# Shaping a minibinder against an HD/PDEase domain-containing protein

A phenylalanine projects from a helix of the target, an HD/PDEase domain-containing protein, and offers its aromatic ring to a binder. Beside it lie a loop methionine, polar helix residues and several β-strands.

Target sequence: MTLDPETEQRIDEPVSAEAVRDTRLTPSEAIRGMQIKLPVRGNRKLRRVLERANGDPVLKAWWHVANVNAVVRMQINDHSWVHIQIVANIALKLLRQLTKHGVEPSLVRDYGMSDDDAEVVVVLSALMHCVGMSVHRRGHEDFSLFLSEPKMRELLDGIYDEPERTVVVSEVLQAITSHRSDGEPLALEAGILRVADALDMAKGRSRIPFERGSVSMHSLSAAAIDEVIIDDGADKPVRIEIVMNNSSGLFQVDGLLKAKLRGSGLEPYVEVIAHIDTENEKRLVPVYRLDA

Starting minibinder, 78 residues: MELPVSASLIEAVVRDAEGFAQYFKDKIESGEASDDDKYNMRVLKNFMKFAKEYYKDSDDEEAKKRVKHVLDMLKGLD

Computed backbone of the complex, before any changes:
């Protein structure tokens, strides 16, 4: 899967006067164009949830407020609906790759629900996971729980009856609370959110903070990733290919593996490869061990 | 955990490693290194140990010298 370059923000450049004006839209203006697009296919429940989310000015306002805190106030990477769009698509792609290869979602295994319901869980998780940034970055996972729980019950009304609605909400809340690097995902869907959130890293979108207007190790490594490709794996259901333009991308890939993939529960199903994309051969060489 | 890497990535890291190592050395010795700087220094050190094994039987004497030099620069910093 290739991330959409037209929605990408350039966070490694000095803030221009035009960029500042873009972030000073009225709230109504800021949310007017927000629309999350996903390949819902034949999943009617997912389609209905997505339609409601795209029609919900409260949810869109949370994404906008979170982005103001992140970009304008803290000068870190994008937390807007663009981030949400990317993470939701990655999470859905990961889940579908896993189910295509016979991996059973926890929702199916533990509750006898369907693959379609697991898709609702991972997509809602992506939509809600950073809404707490509208309150504050420190503790935002916990704030996301408070904001998202009643919102999700509203979005799912008439799509799920009890007790299934509460199961779906509970699985999303667990994914949100466990997606940080020291979290402990208890379900496949939670692990998917954690990894998907980390994979929004292409074209300078890396989550590793960097100093504005200076070349530091963090600034250099954040700019090093050109592309993240998700496809069928050779030995495992999913391959994540990280394509770099320079060697400092090593630090981003190490961070992904040690902070997010390790402990996610996805390790048996996901293989990662890393290379600098030169014009020719992609020879794989001996395995580098990530042990410190 | 294991990460397959391309030969071109190994070569690029080894080529750039002295600059990375000098940055970490300066930060650590001045007392200005962040936790992230210290973490990334250990990432570099671990990768250079892997690179040392990768080049062990290689005829590329310049790469071997670069790897040894960088490991010497990082010695005792962690």
């Amino acid at each position: 899967m290739t991330l959409d370059p037209e929605t990408e923000q350039r966070i490694d450049e000095p803030v221009s006067a035009e960029a500042v004006r873009d972030t000073r839209l009225t709230p109504s203006e800021a949310i007017r164009g927000m629309q999350i697009k996903l390949p819902v296919r034949g999943n009617r429940k997912l389609r209905r949830v997505l339609e409601r989310a795209n029609g919900d000015p409260v949810l869109k306002a949370w994404w906008h407020v979170a982005n103001v805190n992140a970009v304008v106030r803290m000068q870190i990477n994008d937390h807007s609906w663009v981030h949400i769009q990317i993470v939701a698509n990655i999470a859905l792609k990961l889940l579908r790759q896993l189910t295509k290869h016979g991996v059973e979602p926890s929702l199916v295994r533990d509750y006898g629900m369907s693959d379609d319901d697991a898709e609702v869980v991972v997509v809602l998780s992506a939509l809600m996971h950073c809404v707490g940034m509208s309150v504050h970055r420190r503790g935002h996972e916990d704030f996301s729980l408070f904001l998202s729980e009643p919102k999700m019950r509203e979005l799912l009304d008439g799509i799920y009856d009890e007790p299934e609605r509460t199961v779906v909400v509970s699985e999303v809340l667990q994914a949100i609370t466990s997606h940080r690097s020291d979290g402990e995902p208890l379900a496949l869907e939670a692990g998917i959110l954690r990894v998907a959130d980390a994979l929004d890293m292409a074209k300078g979108r890396s989550r590793i903070p960097f100093e504005r207007g200076s070349v530091s190790m963090h600034s250099l490594s954040a700019a090093a990733i050109d592309e993240v490709i998700i496809d069928d794996g050779a030995d495992k259901p999913v391959r994540i290919e990280i394509v770099m333009n320079n060697s400092s991308g090593l630090f981003q890939v190490d961070g992904l593996l040690k902070a997010k993939l390790r402990g996610s529960g996805l390790e048996p199903y996901v293989e990662v490869i890393a290379h600098i994309d030169t014009e020719n051969e992609k020879r794989l060489v001996p395995v580098y061990r990530l042990d410190a | 955990m294991e990460l397959p890497v391309s030969a071109s990535l190994i070569e690029a890291v080894v080529r750039d490693a002295e600059g990375f190592a000098q940055y970490f050395k300066d930060k650590i010795e001045s007392g200005e290194a962040s936790d992230d700087d210290k973490y990334n220094m250990r990432v570099l050190k671990n990768f250079m140990k892997f690179a040392k094994e990768y080049y062990k039987d290689s005829d590329d004497e310049e790469a071997k010298k670069r790897v040894k030099h960088v490991l010497d620069m990082l010695k005792g910093l962690d």

The binder lays its N-terminal strand among the target's strands and sets two helices around that phenylalanine, F251. All structures and binding outcomes here are predictions, with no experimental measurements behind them. Each step makes one or two replacements in the parent sequence, meaning the best design so far.

## Step 1: L3I

Binder L3, in the strand, nestles among target V253, L257, V272, I273, A274 and Y288, and forms a backbone hydrogen bond with Y288.

Against the parent sequence, the variant's predicted binding is judged about equivalent. I3 keeps the backbone bond, but its other contacts narrow to target V272 and L290. The preserved strand pairing may explain why the change in shape costs so little. The parent sequence stays.

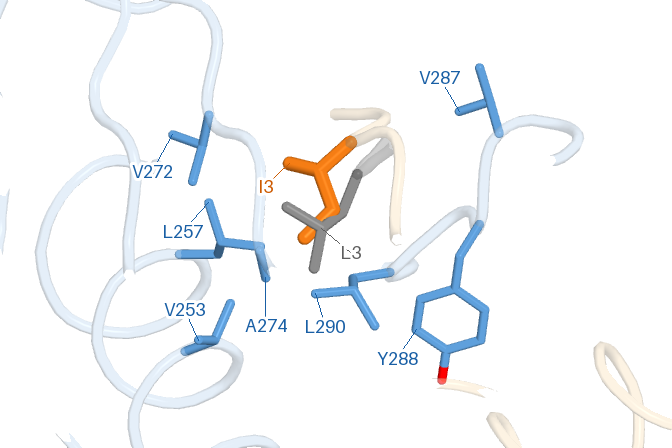
L3I near target V253, L257, V272 and Y288, with the old side chain gray, the new one orange and target residues blue. These views use one predicted model apiece and draw its polar contacts as dashes; the text goes by what most predictions agree on, which may be fewer bonds.

## Step 2: A7S/V43I

Binder A7, in the first helix, only grazes target V285. V43, in the second, rests against target L250, F251 and D254.

The predicted outcome is essentially no change in affinity. S7 finds no lasting partner, and I43 touches the same residues as valine. The binder shifts, gaining a salt bridge from its R15 to target E281 but losing some strand contacts. These changes may offset one another, and neither replacement is kept.

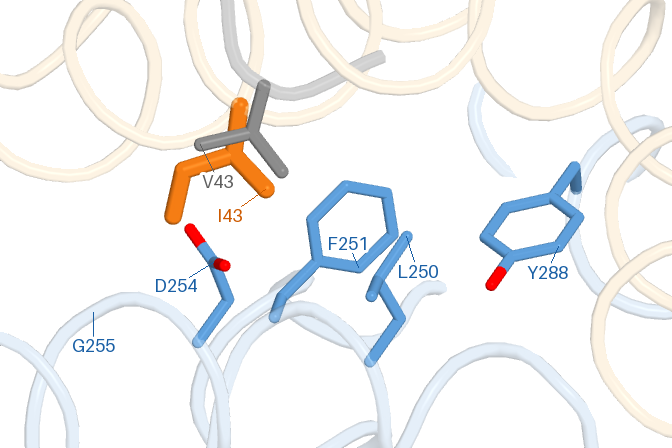
V43I beside target L250, F251 and D254.

## Step 3: E2V/V13R

Binder E2, in the strand, touches target V287 and forms a salt bridge with R289. V13, in the first helix, meets target S247 and L250.

The pair yields a binder predicted to grip far less firmly, with no reliable bound arrangement from which to read contacts. Valine cannot form the salt bridge, and arginine brings a long, charged chain to a largely nonpolar contact. Either could be responsible, and both are discarded.

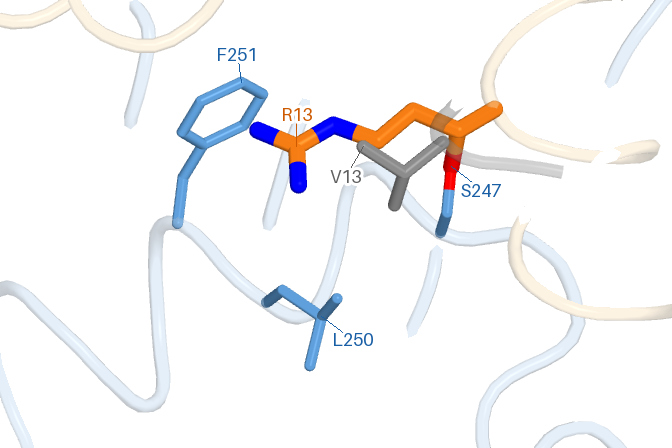
V13R with target S247, L250 and F251.

## Step 4: F20A

Binder F20 reaches from the first helix to target M217, S247, S248 and F251.

With F20A, the binder is expected to bind far less tightly, and its placement becomes uncertain. A lone replacement makes the lesson clearer: a methyl group probably cannot fill the space the ring occupies between the target's loop and helix. F20 stays.

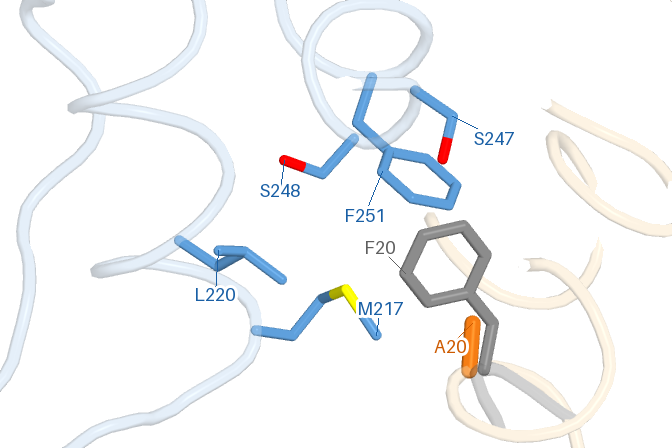
F20A laid onto the earlier design's pose, near target M217, S247, S248 and F251.

## Step 5: L44N/F50L

Both positions lie in the binder's second helix. L44 touches target F251, while F50 covers target P286, V287 and Y288.

The variant's computed binding is judged far worse, and no dependable complex emerges. Asparagine puts a polar amide beside an aromatic ring, and leucine offers the target strand less surface than phenylalanine. Their separate costs are unknown, and the pair is dropped.

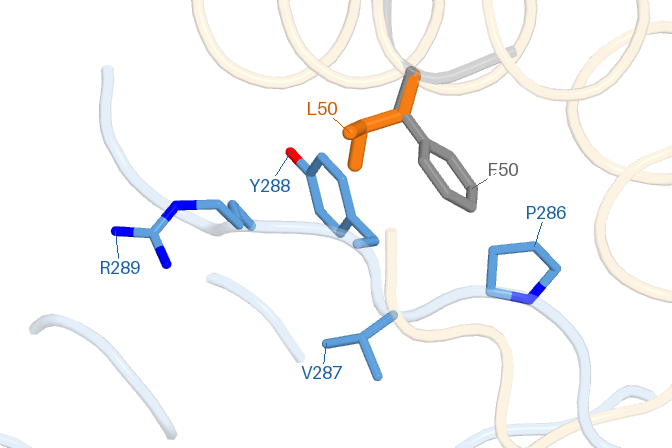
F50L laid onto the earlier design's pose, beside target P286, V287 and Y288.

## Step 6: F24M/L44F

Binder F24, in the first helix, contacts target M217 and F251. L44 approaches F251 from the second helix.

The prediction is a large loss of affinity, with no trustworthy docking geometry. Both new side chains are hydrophobic, which suggests that shape matters too, either against F251 or between the binder's own helices. The parent sequence is unchanged.

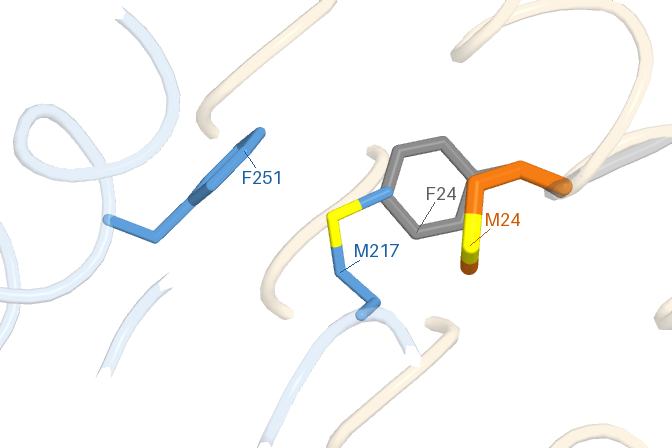
F24M laid onto the earlier design's pose, with target M217 and F251.

## Step 7: N46Q/F47W

In the binder's second helix, N46 brushes target Y288 and D291, and F47 lies against target L250 and Y288.

These replacements yield a binder predicted to grip more firmly. Q46 hydrogen-bonds to target K258, while W47 keeps L250 but leaves Y288. The binder also repositions, and its R15 pairs with target E281. Glutamine's longer reach or tryptophan's broader ring could supply the gain, but neither is tested alone. Both enter the parent sequence.

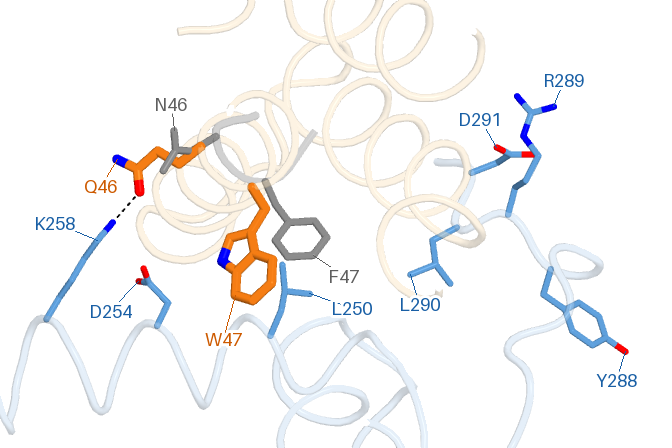
N46Q/F47W among target L250, D254, K258 and Y288.

## Step 8: L9M/D16E

In the binder's first helix, L9 fits against target M244, A274 and I276. D16 hydrogen-bonds to target S247 and touches L284.

With this pair, binding is expected to be far weaker, and the binder cannot be placed with confidence. Both replacements preserve chemical character while lengthening the side chain, so at least one position may demand a close fit. Neither is retained.

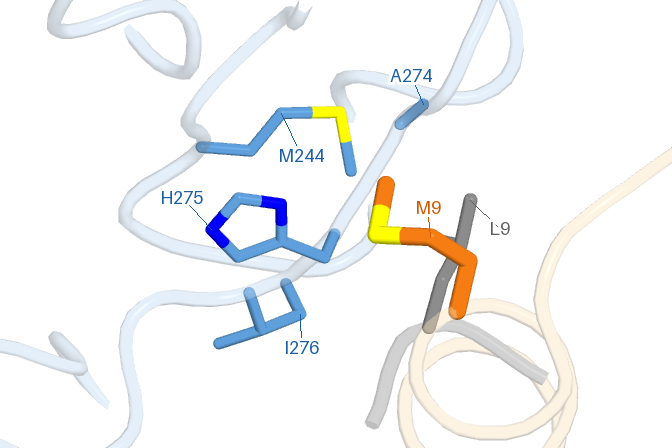
L9M laid onto the earlier design's pose, near target M244, A274 and I276.

## Step 9: A12V/F20L

Also in the first helix, binder A12 touches target I276, and F20 now meets target M217, S247, S248, L250 and L284.

Predicted binding is judged far worse than that of the parent sequence, with no credible bound structure. Losing the ring is a plausible cause, given F20A, although valine could also crowd I276 or strain the helix. The pair is set aside.

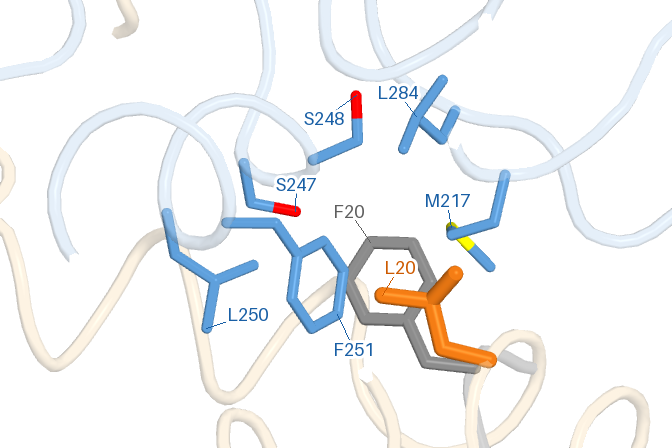
F20L laid onto the earlier design's pose, among target M217, S247, S248 and F251.

## Step 10: D26K/Q46D

Binder D26, in the first helix, has no persistent target contact. Q46 hydrogen-bonds to target K258.

The predicted outcome is a gain of affinity. K26 forms a salt bridge with target D291, and D46 forms one with K258. Each new charge meets its opposite, which probably explains the benefit, though their shares cannot be separated. Both are carried forward.

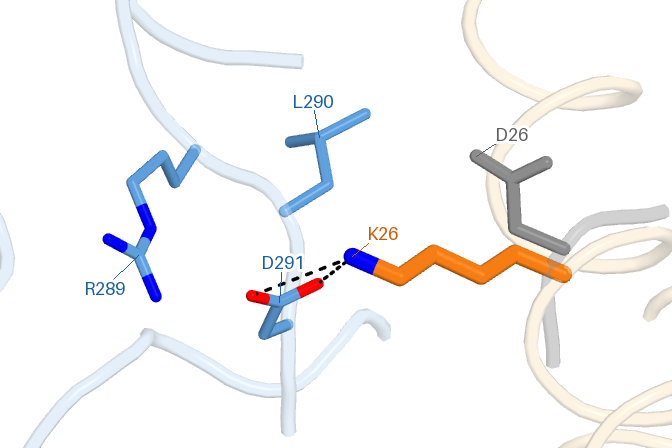
D26K near target R289, L290 and D291.

## Step 11: P4I

Binder P4, in the strand, makes only light contact with target V272, I273 and A274.

P4I yields a binder predicted to hold the target more firmly. I4 forms backbone hydrogen bonds with V272 and A274, and touches target I273 and L284. The binder shifts, its M1 gaining a backbone bond to target E267 while its R15 loses E281. Proline lacks a backbone NH, whereas isoleucine supplies one and favors β-structure, so better strand pairing is the likely reason. I4 joins the parent sequence.

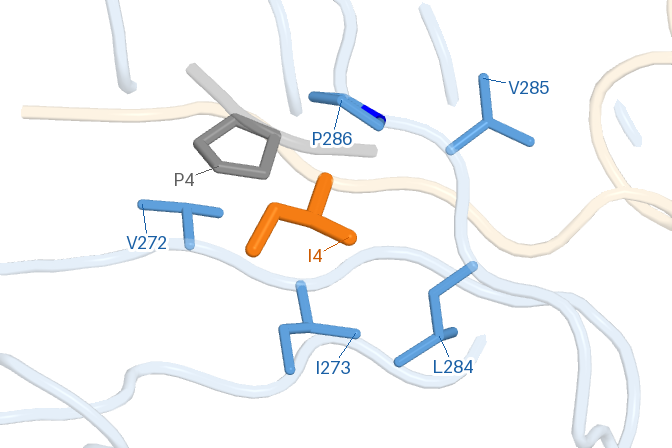
P4I alongside target V272, I273 and L284.

## Step 12: F20Y

In the current parent sequence, binder F20 sits against target M217, S247, S248 and F251.

With F20Y, the binder is expected to bind about as tightly. Y20 keeps M217, S248 and F251, and hydrogen-bonds to S247 and the backbone of S248. Those bonds may merely repay the cost of taking a hydroxyl out of water. Alongside the alanine and leucine variants, this suggests the ring is what matters. F20 remains.

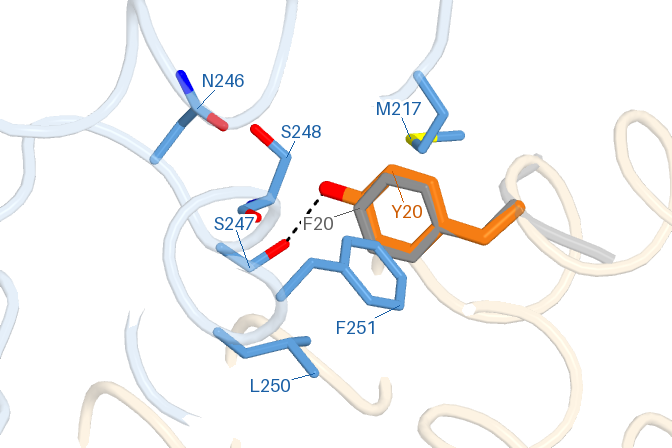
F20Y with target M217, S247, S248 and F251.

## Step 13: E2D/L44R

Binder E2 forms a salt bridge with target R289 and a backbone bond with V272. L44 leans on target F251.

The variant's modelled binding is judged worse. In a shifted complex, D2 keeps the backbone bond but trades R289 for target K236, coming close to the like-charged E271. R44 leaves F251 and hydrogen-bonds to target S247 and S248. Charge repulsion or lost nonpolar contact could outweigh the new bonds, and neither replacement is kept.

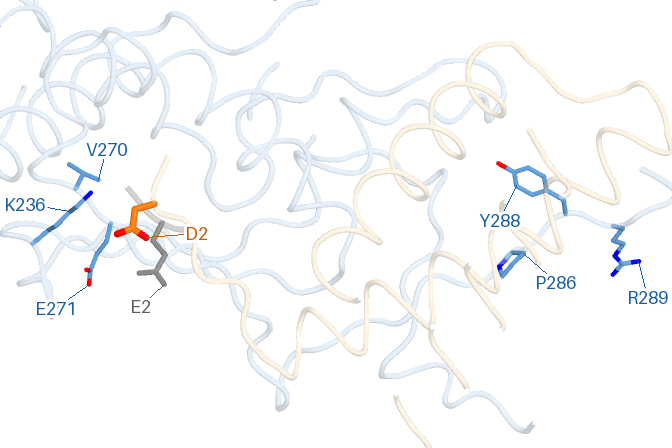
E2D near target K236, E271 and R289.

## Step 14: Y23V

Binder Y23, in the first helix, rests on target M217 and hydrogen-bonds to its backbone.

The prediction is a loss of affinity. V23 still touches M217, but the hydrogen bond is gone. Tyrosine probably suits this loop because it offers both a broad ring for the methionine and a hydroxyl for the backbone. Y23 stays.

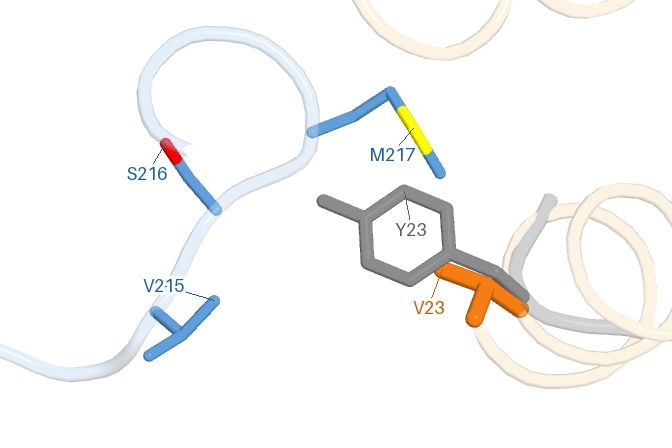
Y23V beside target V215, S216 and M217.

## Step 15: S8A/F24L

In the binder's first helix, S8 hydrogen-bonds to target E281, and F24 spans target M217 and F251.

The pair yields a binder predicted to grip less firmly. A8 loses the hydrogen bond and only skims target I276 and T278. L24 keeps M217 but no longer reaches F251, and binder V13 loses touch with target S247. Either replacement could account for the decline, and both are left behind.

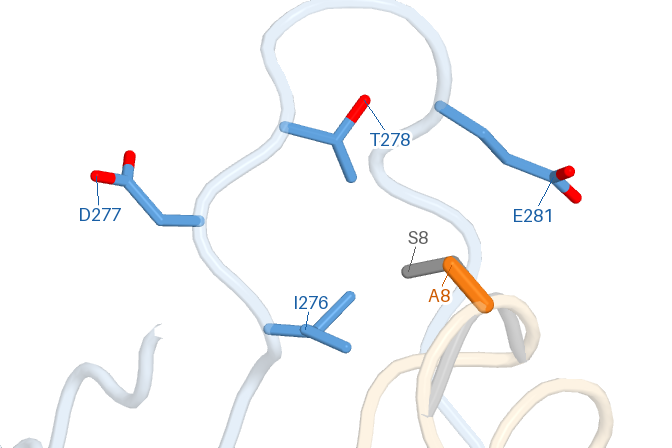
S8A near target I276, T278 and E281.

## What this target wants from a binder

The best design comes from step 11 and carries P4I/D26K/N46D/F47W relative to the start. Its predicted binding is far better than the starting design's, and its interface is modelled with confidence.

Final sequence: MELIVSASLIEAVVRDAEGFAQYFKKKIESGEASDDDKYNMRVLKDWMKFAKEYYKDSDDEEAKKRVKHVLDMLKGLD

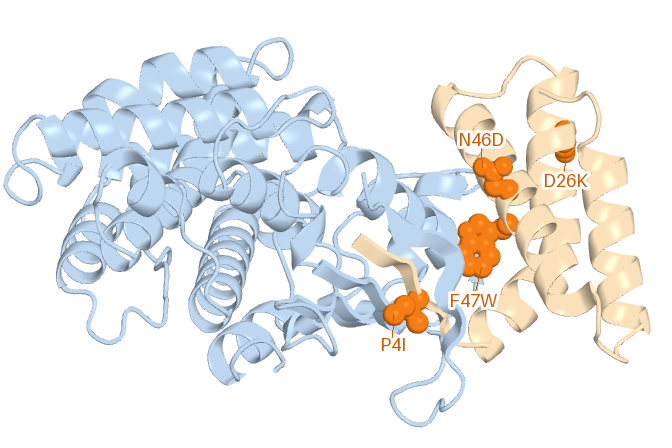
The whole final complex, with the target pale blue, the binder pale orange and side chains that differ from the start as orange spheres.

The predictions favor an N-terminal strand that pairs with the target's backbone. Isoleucine suits binder position 4 better than proline, and position 3 accepts leucine or isoleucine.

Around target M217 and F251, they favor an aromatic ring at binder position 20 and tyrosine at 23. Position 43 tolerates valine or isoleucine. F24 and L44 are worth preserving, as are the hydrophobic L9, V13 and F50, although evidence for these comes only from paired replacements. W47, against target L250, likewise arrives with a partner.

Among polar contacts, the predictions favor lysine at binder position 26 for target D291 together with aspartate at 46 for target K258. Keeping binder E2, S8 and D16 for target R289, E281 and S247 is the cautious choice.

Avoid shrinking the aromatic side chains that face M217 and F251, and be wary of trading nonpolar contacts for polar ones. Even a chemically similar replacement needs checking, because this site appears sensitive to length and shape.